Designing a nanobody against a Marinomonas DUF2384 protein

How does a binder cover a greasy patch without stranding the polar groups beside it? This mostly helical site on a DUF2384 domain-containing protein from Marinomonas mixes hydrocarbon side chains, which favor burial, with amides and charges, which need either water or a partner. All structures and binding effects described here come from computation, and none has been measured.

Target sequence: MNDKSTKENASNLPADKIIATVVLWLDEQCPHERWDLSDEQMCVLLGGITVSTWNQWKETARINDSLQVDQETIDTLAMLVSIYKMIHLSSPTGFKYDFFKKPIDHPTFNGKSAREFMLENPSLDDFPLCQDSCRLICYYK

Starting nanobody sequence: QVQLQESGGGLVQAGGSLRLSCAASGSISSINFMTWYRQAPGKQREWVATMFGGGVTFYASSVEGRFTLSRDNAKNTVYLQMNSLKPEDTAVYYCNLYYRGTDYWGQGTQVTVSS

In silico complex, binder last:
Amino acid sequence: MNDKSTKENASNLPADKIIATVVLWLDEQCPHERWDLSDEQMCVLLGGITVSTWNQWKETARINDSLQVDQETIDTLAMLVSIYKMIHLSSPTGFKYDFFKKPIDHPTFNGKSAREFMLENPSLDDFPLCQDSCRLICYYK
Amino acid sequence: QVQLQESGGGLVQAGGSLRLSCAASGSISSINFMTWYRQAPGKQREWVATMFGGGVTFYASSVEGRFTLSRDNAKNTVYLQMNSLKPEDTAVYYCNLYYRGTDYWGQGTQVTVSS
Repeated sequence: MNDKSTKENASNLPADKIIATVVLWLDEQCPHERWDLSDEQMCVLLGGITVSTWNQWKETARINDSLQVDQETIDTLAMLVSIYKMIHLSSPTGFKYDFFKKPIDHPTFNGKSAREFMLENPSLDDFPLCQDSCRLICYYK
Repeated sequence: QVQLQESGGGLVQAGGSLRLSCAASGSISSINFMTWYRQAPGKQREWVATMFGGGVTFYASSVEGRFTLSRDNAKNTVYLQMNSLKPEDTAVYYCNLYYRGTDYWGQGTQVTVSS
């Protein structure tokens, strides 16, 4: 996976490997000191999949270094990763996970954290609102 | 029916910079999986960089630190900023969108780096 990915993999493989990498990376964000998401909560964010499906994705990604999912899942993964990156790029060093979990005084969040907002509004229609609101908040901090 | 249009290629001296653009149009709801490939004459097509969503980028080791992806959501366009160009970066650069199980390709744009 790391950089160059081998020469024989330069054709079609990056898509499936990137999806596998993103799934395993999201799992790494779940611990309490990071995003603090249970498997059930991650499943909510991923469009209401089952914990069994989530576990199967992680297992497939670990073993095969490759994973295929449908387009709606790709779009959801992309949005979650984009929110993470916006928060990380905008957060002070050492506080990047705090912003995701801390209450926010902003009309979009109404005193809830980005984490709480997304868990209560787990759709591709609402995630862009969360991302845009996080961007604005980070600019004014 | 998805169409991709690359632009920004050209001739540049070693150490120079170019910015490639890939604009997507047609019946698509997202451009969350855009990839740049390149192909030099007589060689196999090589993966260069992938943008996943608006925030995460992956780079081949040969270009990491020199090439940077970015996007303009309003224009459905992904950019590849290529700095510190080397003669071995000479190739036709192709934009790819992976969408609904299908790879869509642009026509390619030539990048030539003279020493």

Residues are numbered sequentially along each chain, not by an antibody scheme. Each variant is made from the best design so far and compared with it.

1. In the nanobody's CDR2 loop, Thr50 rests against the target's Ile18. Does Thr50Phe weaken or strengthen predicted binding? It weakens it, and the substitution is dropped. No reliable pose emerges, so the new contacts are unknown. Phenylalanine suits a greasy neighbor in principle, but its ring may be too large for this space.

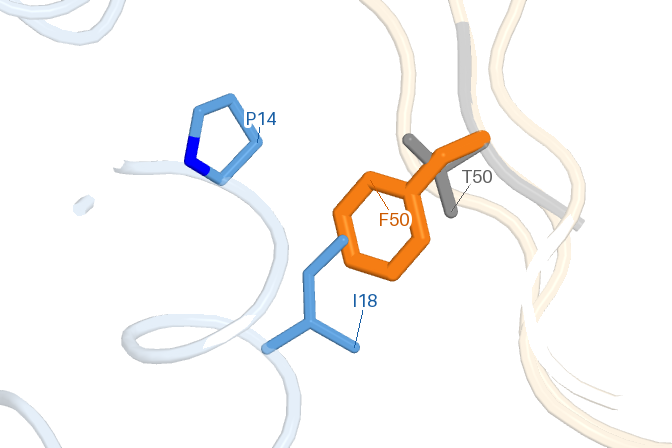
Thr50Phe, laid onto the earlier pose, near the target's Pro14 and Ile18, with the old side chain gray, the new one orange and target residues blue. These views use one predicted model apiece and draw its polar contacts as dashes; the discussion ignores those that don't recur across predictions.

2. Tyr98 in CDR3 lies against the target's Ala15 and Ile74. Is the target expected to be bound less tightly after Tyr98Thr? Yes, less tightly, so tyrosine stays. The variant cannot be placed with confidence. A short, branched threonine probably lacks the reach of the residue it replaces.

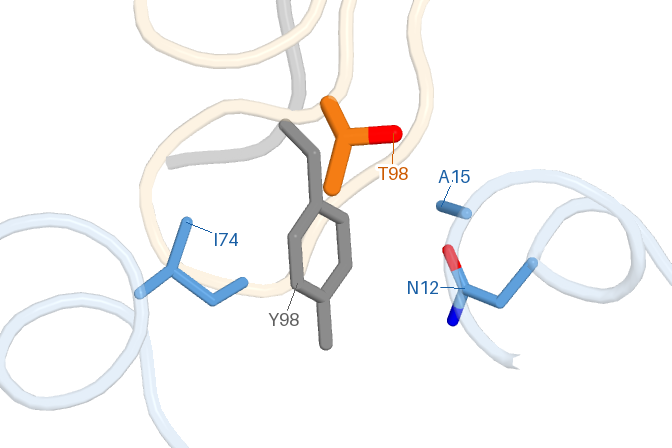
Tyr98Thr with the target's Asn12, Ala15 and Ile74.

3. In CDR2, Gly53 grazes the target's Ala78 and Ser82, while Tyr59 has no steady contact. Where should Gly53Asp with Tyr59Arg rank in predicted binding? Below the best design so far, and neither is kept. The pose is uncertain. Aspartate may crowd the target's helix, but the two effects cannot be separated.

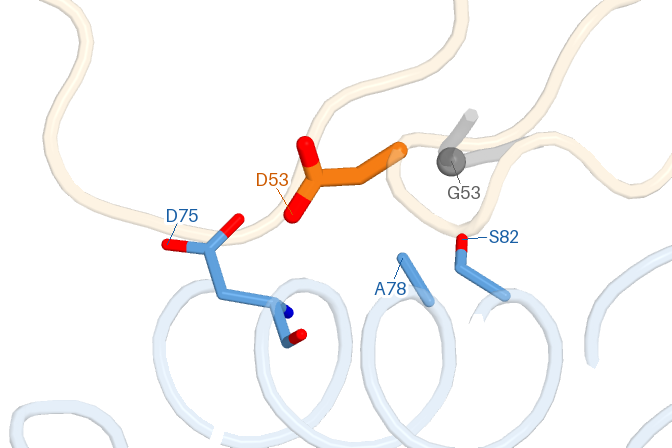
Gly53Asp, laid onto the earlier pose, near the target's Asp75, Ala78 and Ser82.

4. True or false: Thr50Ser, at the CDR2 position touching the target's Ile18, changes predicted binding very little? False; it deteriorates, and threonine stays. No dependable pose is found. Serine keeps the hydroxyl but lacks the methyl group, which suggests that this small piece of hydrocarbon matters against Ile18.

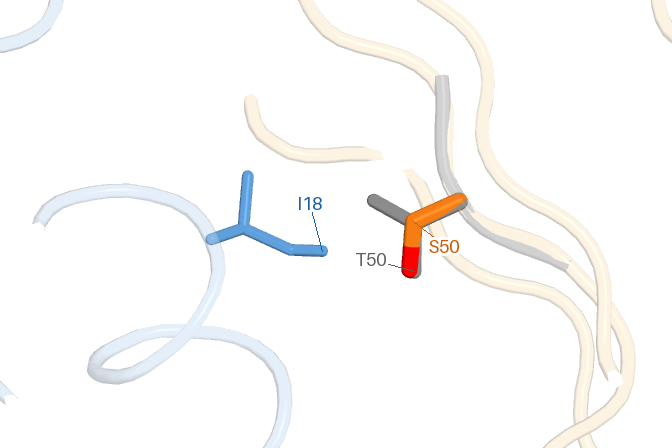
Thr50Ser, laid onto the earlier pose, beside the target's Ile18.

5. The backbone of Gly55 in CDR2 hydrogen-bonds to the target's Lys85. Does Gly55Leu weaken or strengthen modelled binding? It strengthens it, and this becomes the best design so far. Leucine settles against the target's Ser82, Lys85 and Met86. The bond to Lys85 goes, as does one from the binder's Gly54 backbone to Ser82. Burying hydrocarbon against methionine and the lysine's stem probably outweighs those losses.

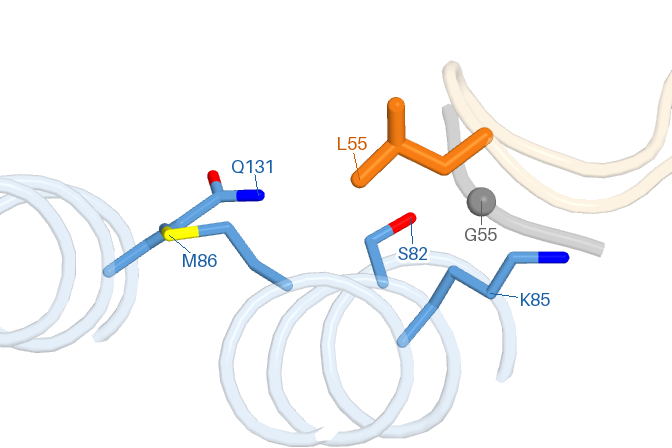
Gly55Leu with the target's Ser82, Lys85, Met86 and Gln131.

6. Gly53 in CDR2 only brushes the target's Ala78 and Ser82. Is the target predicted to be held less tightly after Gly53Ser alone? Yes, much less tightly, and glycine stays. The model finds no convincing placement. Even a small side chain may not fit here, or the loop may need a backbone shape that favors glycine.

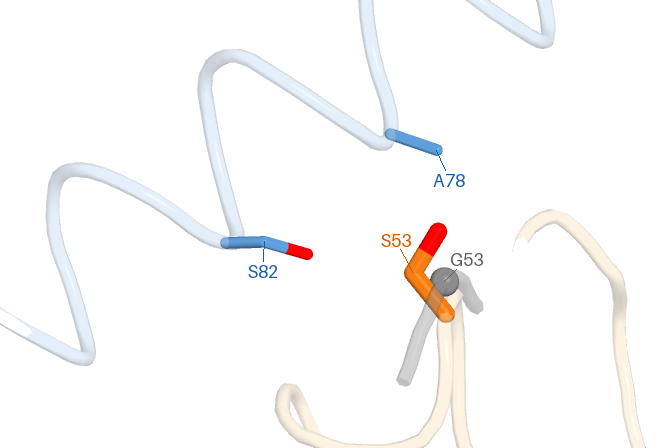
Gly53Ser with the target's Ala78 and Ser82.

7. Ile31 in CDR1 has no lasting target contact, and Tyr98 in CDR3 meets the target's Ala15 and Ile74. How should Ile31Met with Tyr98Arg rank in computed binding? Above the best design so far, and both are carried forward. Met31 only skims the target's Ala78, and Arg98 its Leu13, but the pose shifts. The binder's Ser29 gains a backbone hydrogen bond to Ser82, while its Asn32 bonds to Gln71 and touches Ile74. Lost are the bond from the binder's Ser30 to Asp75 and the contacts of its Phe33 with Ile19 and its Leu55 with Met86. The benefit may come from this reseating, and neither substitution can be credited alone.

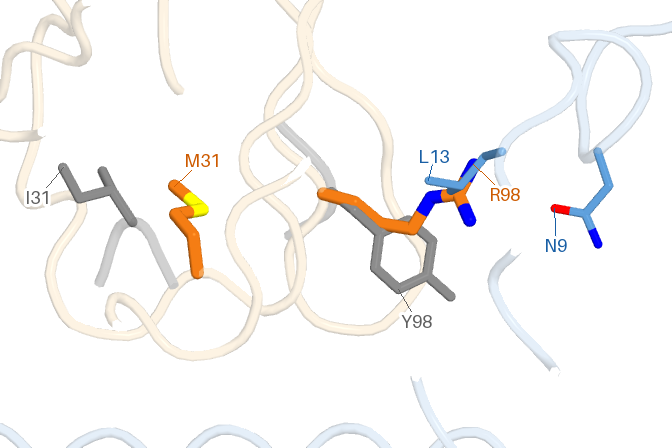
Tyr98Arg and Ile31Met, with the old binder laid onto the new pose and the target's Asn9 and Leu13 drawn.

8. Phe52 in CDR2 nestles among the target's Ile18, Ile19, Val22, Ile74, Leu77, Ala78 and Val81. True or false: Phe52Val changes predicted binding very little? False; it deteriorates sharply, and the ring is retained. No trustworthy pose remains. Valine is also nonpolar, but probably too small to span a pocket formed between helices.

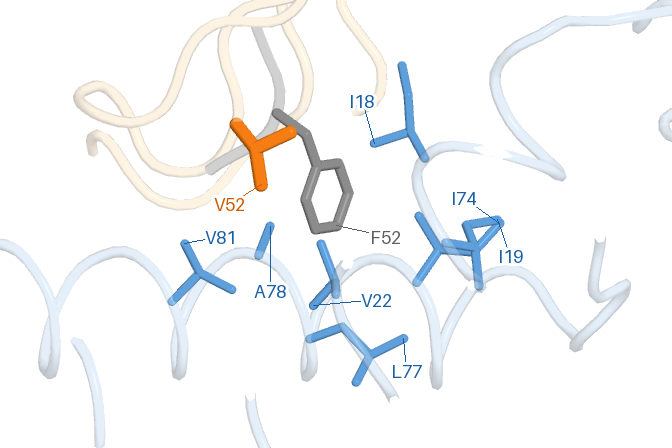
Phe52Val with the target's Ile18, Ile19, Val22, Ile74, Leu77, Ala78 and Val81.

9. Thr50 in CDR2 now touches the target's Leu13 as well as Ile18. Does Thr50Asn weaken or strengthen expected binding? It weakens it greatly and is discarded. The placement is unresolved, but an amide would find no hydrogen-bond partner in those side chains. With the phenylalanine and serine variants, this suggests a need for both threonine's compact size and its methyl group.

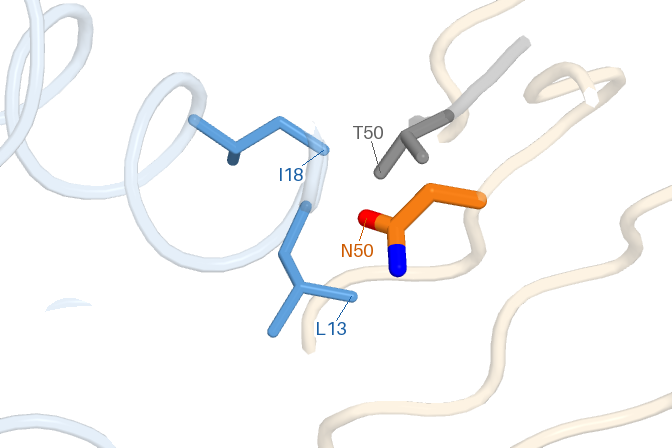
Thr50Asn with the target's Leu13 and Ile18.

10. Phe58 in CDR2 covers the target's Ile18 and Thr21. Is the target predicted to be bound less tightly after Phe58Gln? Yes, far less tightly, so phenylalanine stays. The variant has no well-defined pose. A flexible, polar glutamine is probably a poor replacement for a flat ring that shields Ile18 from water.

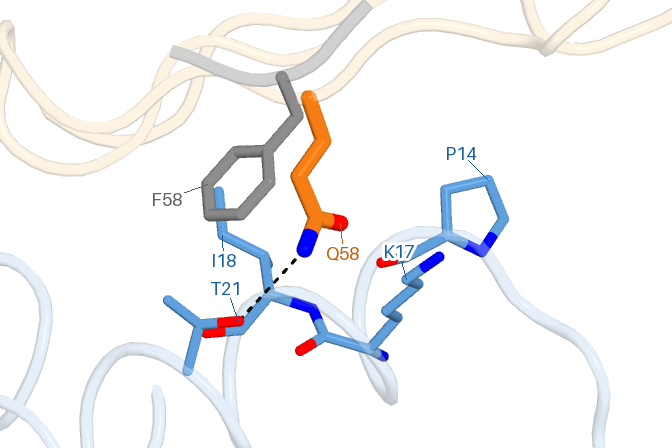
Phe58Gln with the target's Pro14, Lys17, Ile18 and Thr21.

11. In CDR2, Leu55 now leans on the target's Val81, Tyr84 and Lys85, and Phe58 on its Ile18 and Thr21. Where should Leu55Val with Phe58Asn rank in modelled binding? Far below the best design so far, and both are dropped. The pose is unreliable. Losing the ring could suffice, judging by Phe58Gln, but the shorter valine may contribute.

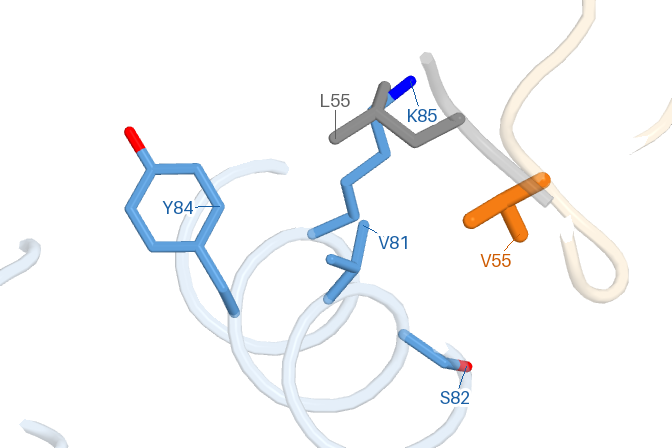
Leu55Val with the target's Val81, Ser82, Tyr84 and Lys85.

12. Leu55 in CDR2 meets the target's Val81, Tyr84 and Lys85, and Arg100 in CDR3 lies against its Asp75. True or false: Leu55Val with Arg100Lys changes predicted binding very little? False; it falls steeply, and neither is kept. Val55 touches the target's Ser82 in place of Tyr84, while Lys100 leaves Asp75 to touch Gln71 and bond to it through the backbone. The pose shifts, costing the binder's Ser29 its bond to Ser82 and its Asn32 both the Gln71 bond and the Ile74 contact. Either substitution could have unsettled the fit, despite their conservative chemistry.

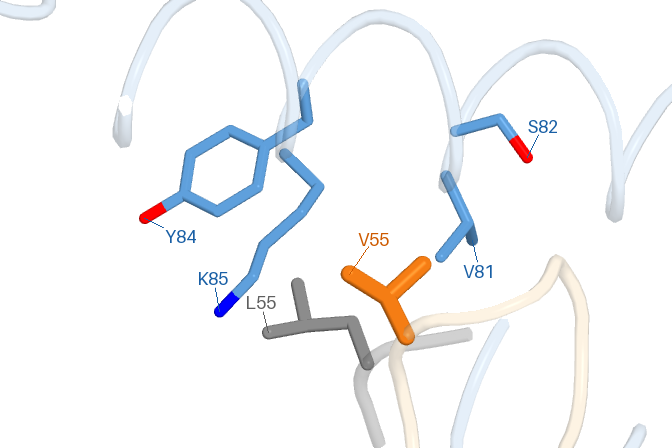
Leu55Val near the target's Val81, Ser82, Tyr84 and Lys85.

13. Phe33 in CDR1 sits against the target's Leu13, Ala15, Ile18 and Ile74. Does Phe33Ile weaken or strengthen computed binding? It weakens it severely and is set aside. The model cannot settle on a pose. Isoleucine preserves the greasiness, so the ring's breadth and flat shape are probably what this surface favors.

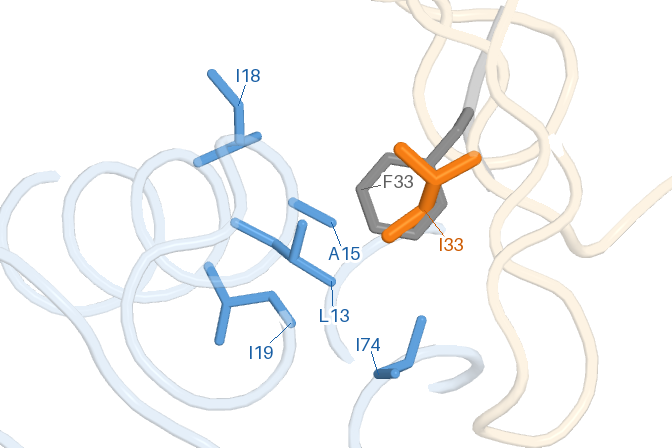
Phe33Ile with the target's Leu13, Ala15, Ile18, Ile19 and Ile74.

14. Phe33 in CDR1 occupies that same patch, while Gly53 in CDR2 lightly touches the target's Ala78, Val81 and Ser82. Is the target expected to be bound less tightly after Phe33Tyr with Gly53Val? Yes, much less tightly, and both are rejected. No firm placement emerges. Since even serine is poorly tolerated at 53, valine is a plausible cause, leaving the effect of tyrosine's hydroxyl unknown.

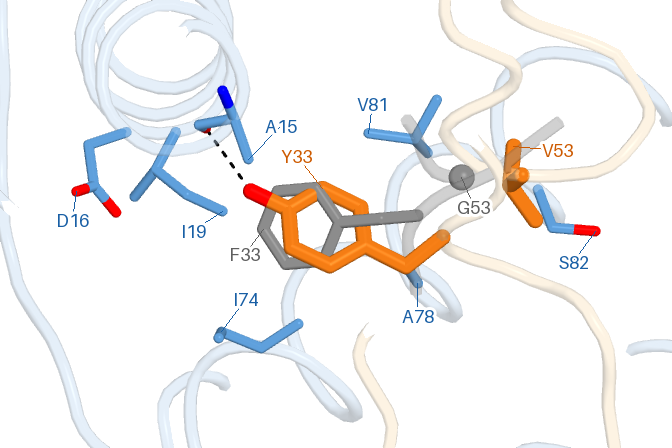
Phe33Tyr and Gly53Val with the target's Ala15, Asp16, Ile19, Ile74, Ala78, Val81 and Ser82.

15. Gly101 in CDR3 makes only glancing contact with the target's Gln71. How should Gly101Asp rank in predicted binding? Below the best design so far, so glycine stays. Aspartate makes the same faint contact, and the contacts do not explain the decline.

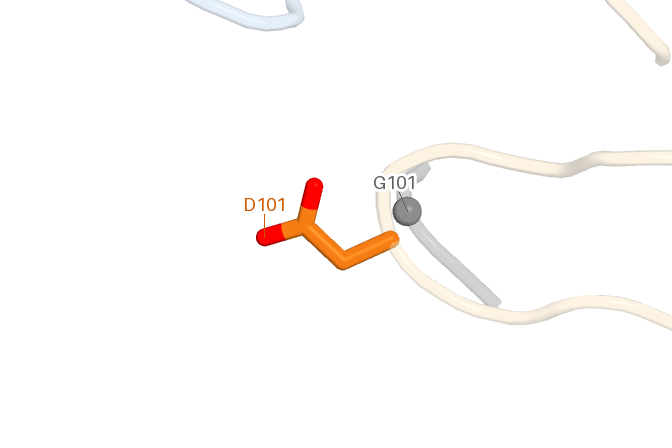
Gly101Asp, with the old binder laid onto the new pose and no target residue close enough to draw.

16. Arg98 in CDR3 just brushes the target's Leu13. True or false: Arg98Leu changes modelled binding very little? False; it worsens greatly, and arginine is retained. The pose becomes uncertain, and so slight a contact does not explain so large a loss. Tyrosine and arginine are both long with polar tips, unlike threonine and leucine, so reach may matter here.

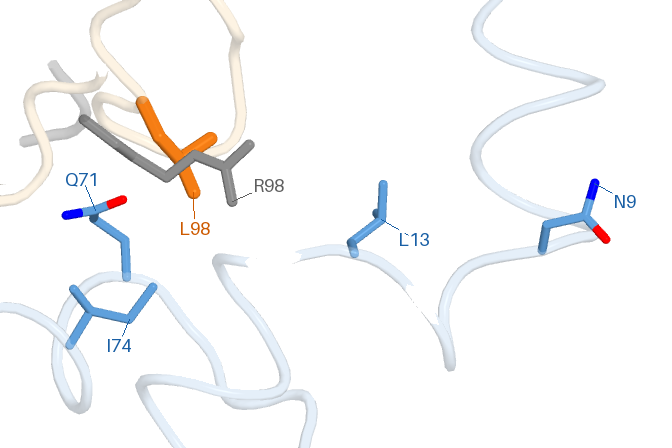
Arg98Leu with the target's Asn9, Leu13, Gln71 and Ile74.

17. Asn32 in CDR1 hydrogen-bonds to the target's Gln71 and Asp75 and touches Ile74. Does Asn32Arg weaken or strengthen predicted binding? It weakens it markedly, and asparagine stays. Arginine keeps Ile74 and forms a salt bridge with Asp75, but the Gln71 bond goes and the pose shifts. The binder's Phe33 gains contact with Ile19 and its Val56 with Val81. However, its Ser29 loses the bond to Ser82, and its framework residues Tyr37 and Trp47 part from Ser11 and Asn12. The long side chain probably makes its charge pair at the expense of the wider fit.

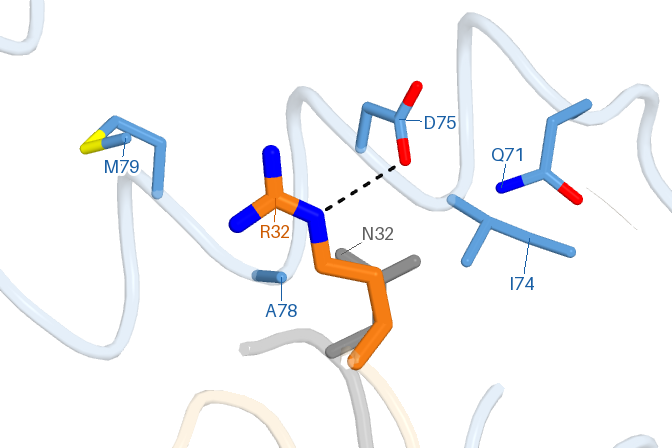
Asn32Arg with the target's Gln71, Ile74, Asp75, Ala78 and Met79.

18. Val56 in CDR2 only just reaches the target's Val81. Is the target predicted to be bound less tightly after Val56Leu? No, more tightly, and the substitution is kept. Leucine fits against the target's Val22, Trp25 and Val81, and the binder's Phe33 regains Ile19. The extra carbon probably lets it fill a nonpolar hollow that valine leaves open.

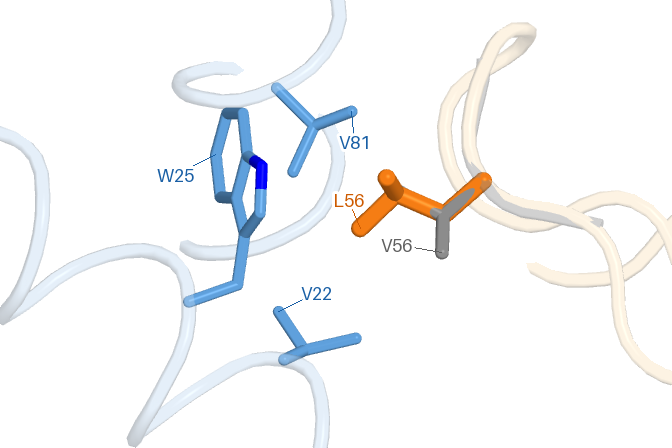
Val56Leu with the target's Val22, Trp25 and Val81.

The best design overall carries Ile31Met, Gly55Leu, Val56Leu and Tyr98Arg. Its predicted binding is far better than the starting nanobody's, and its interface is modelled with confidence.

Final nanobody sequence: QVQLQESGGGLVQAGGSLRLSCAASGSISSMNFMTWYRQAPGKQREWVATMFGGLLTFYASSVEGRFTLSRDNAKNTVYLQMNSLKPEDTAVYYCNLRYRGTDYWGQGTQVTVSS

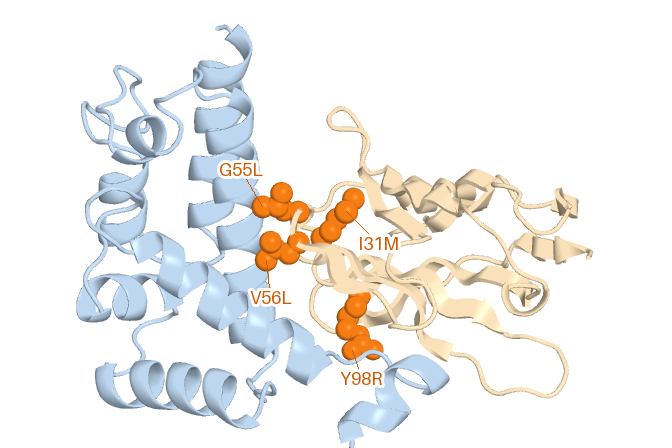
The final complex, with the target pale blue, the binder pale orange and side chains that differ from the start as orange spheres.

What does this target want from a binder? The predictions favor broad, well-fitted nonpolar cover. The binder's Phe33, Phe52 and Phe58 surround the target's Ile18, with Phe52 reaching across to Leu77, Ala78 and Val81. Leucines at binder positions 55 and 56 extend that cover over the target's Val22, Trp25, Tyr84 and Lys85, and the framework's Trp47 lies along its Asn12, Leu13 and Pro14.

Elsewhere in the binder, the predictions favor a compact threonine at 50, glycine at 53 and 101, and asparagine at 32 to bond with the target's Gln71. Arginine is favored at 98, though its gain appears only alongside Met31. They argue against replacing the phenylalanines with smaller side chains, putting amides against Ile18, crowding position 53, or adding a salt bridge that displaces the surrounding contacts.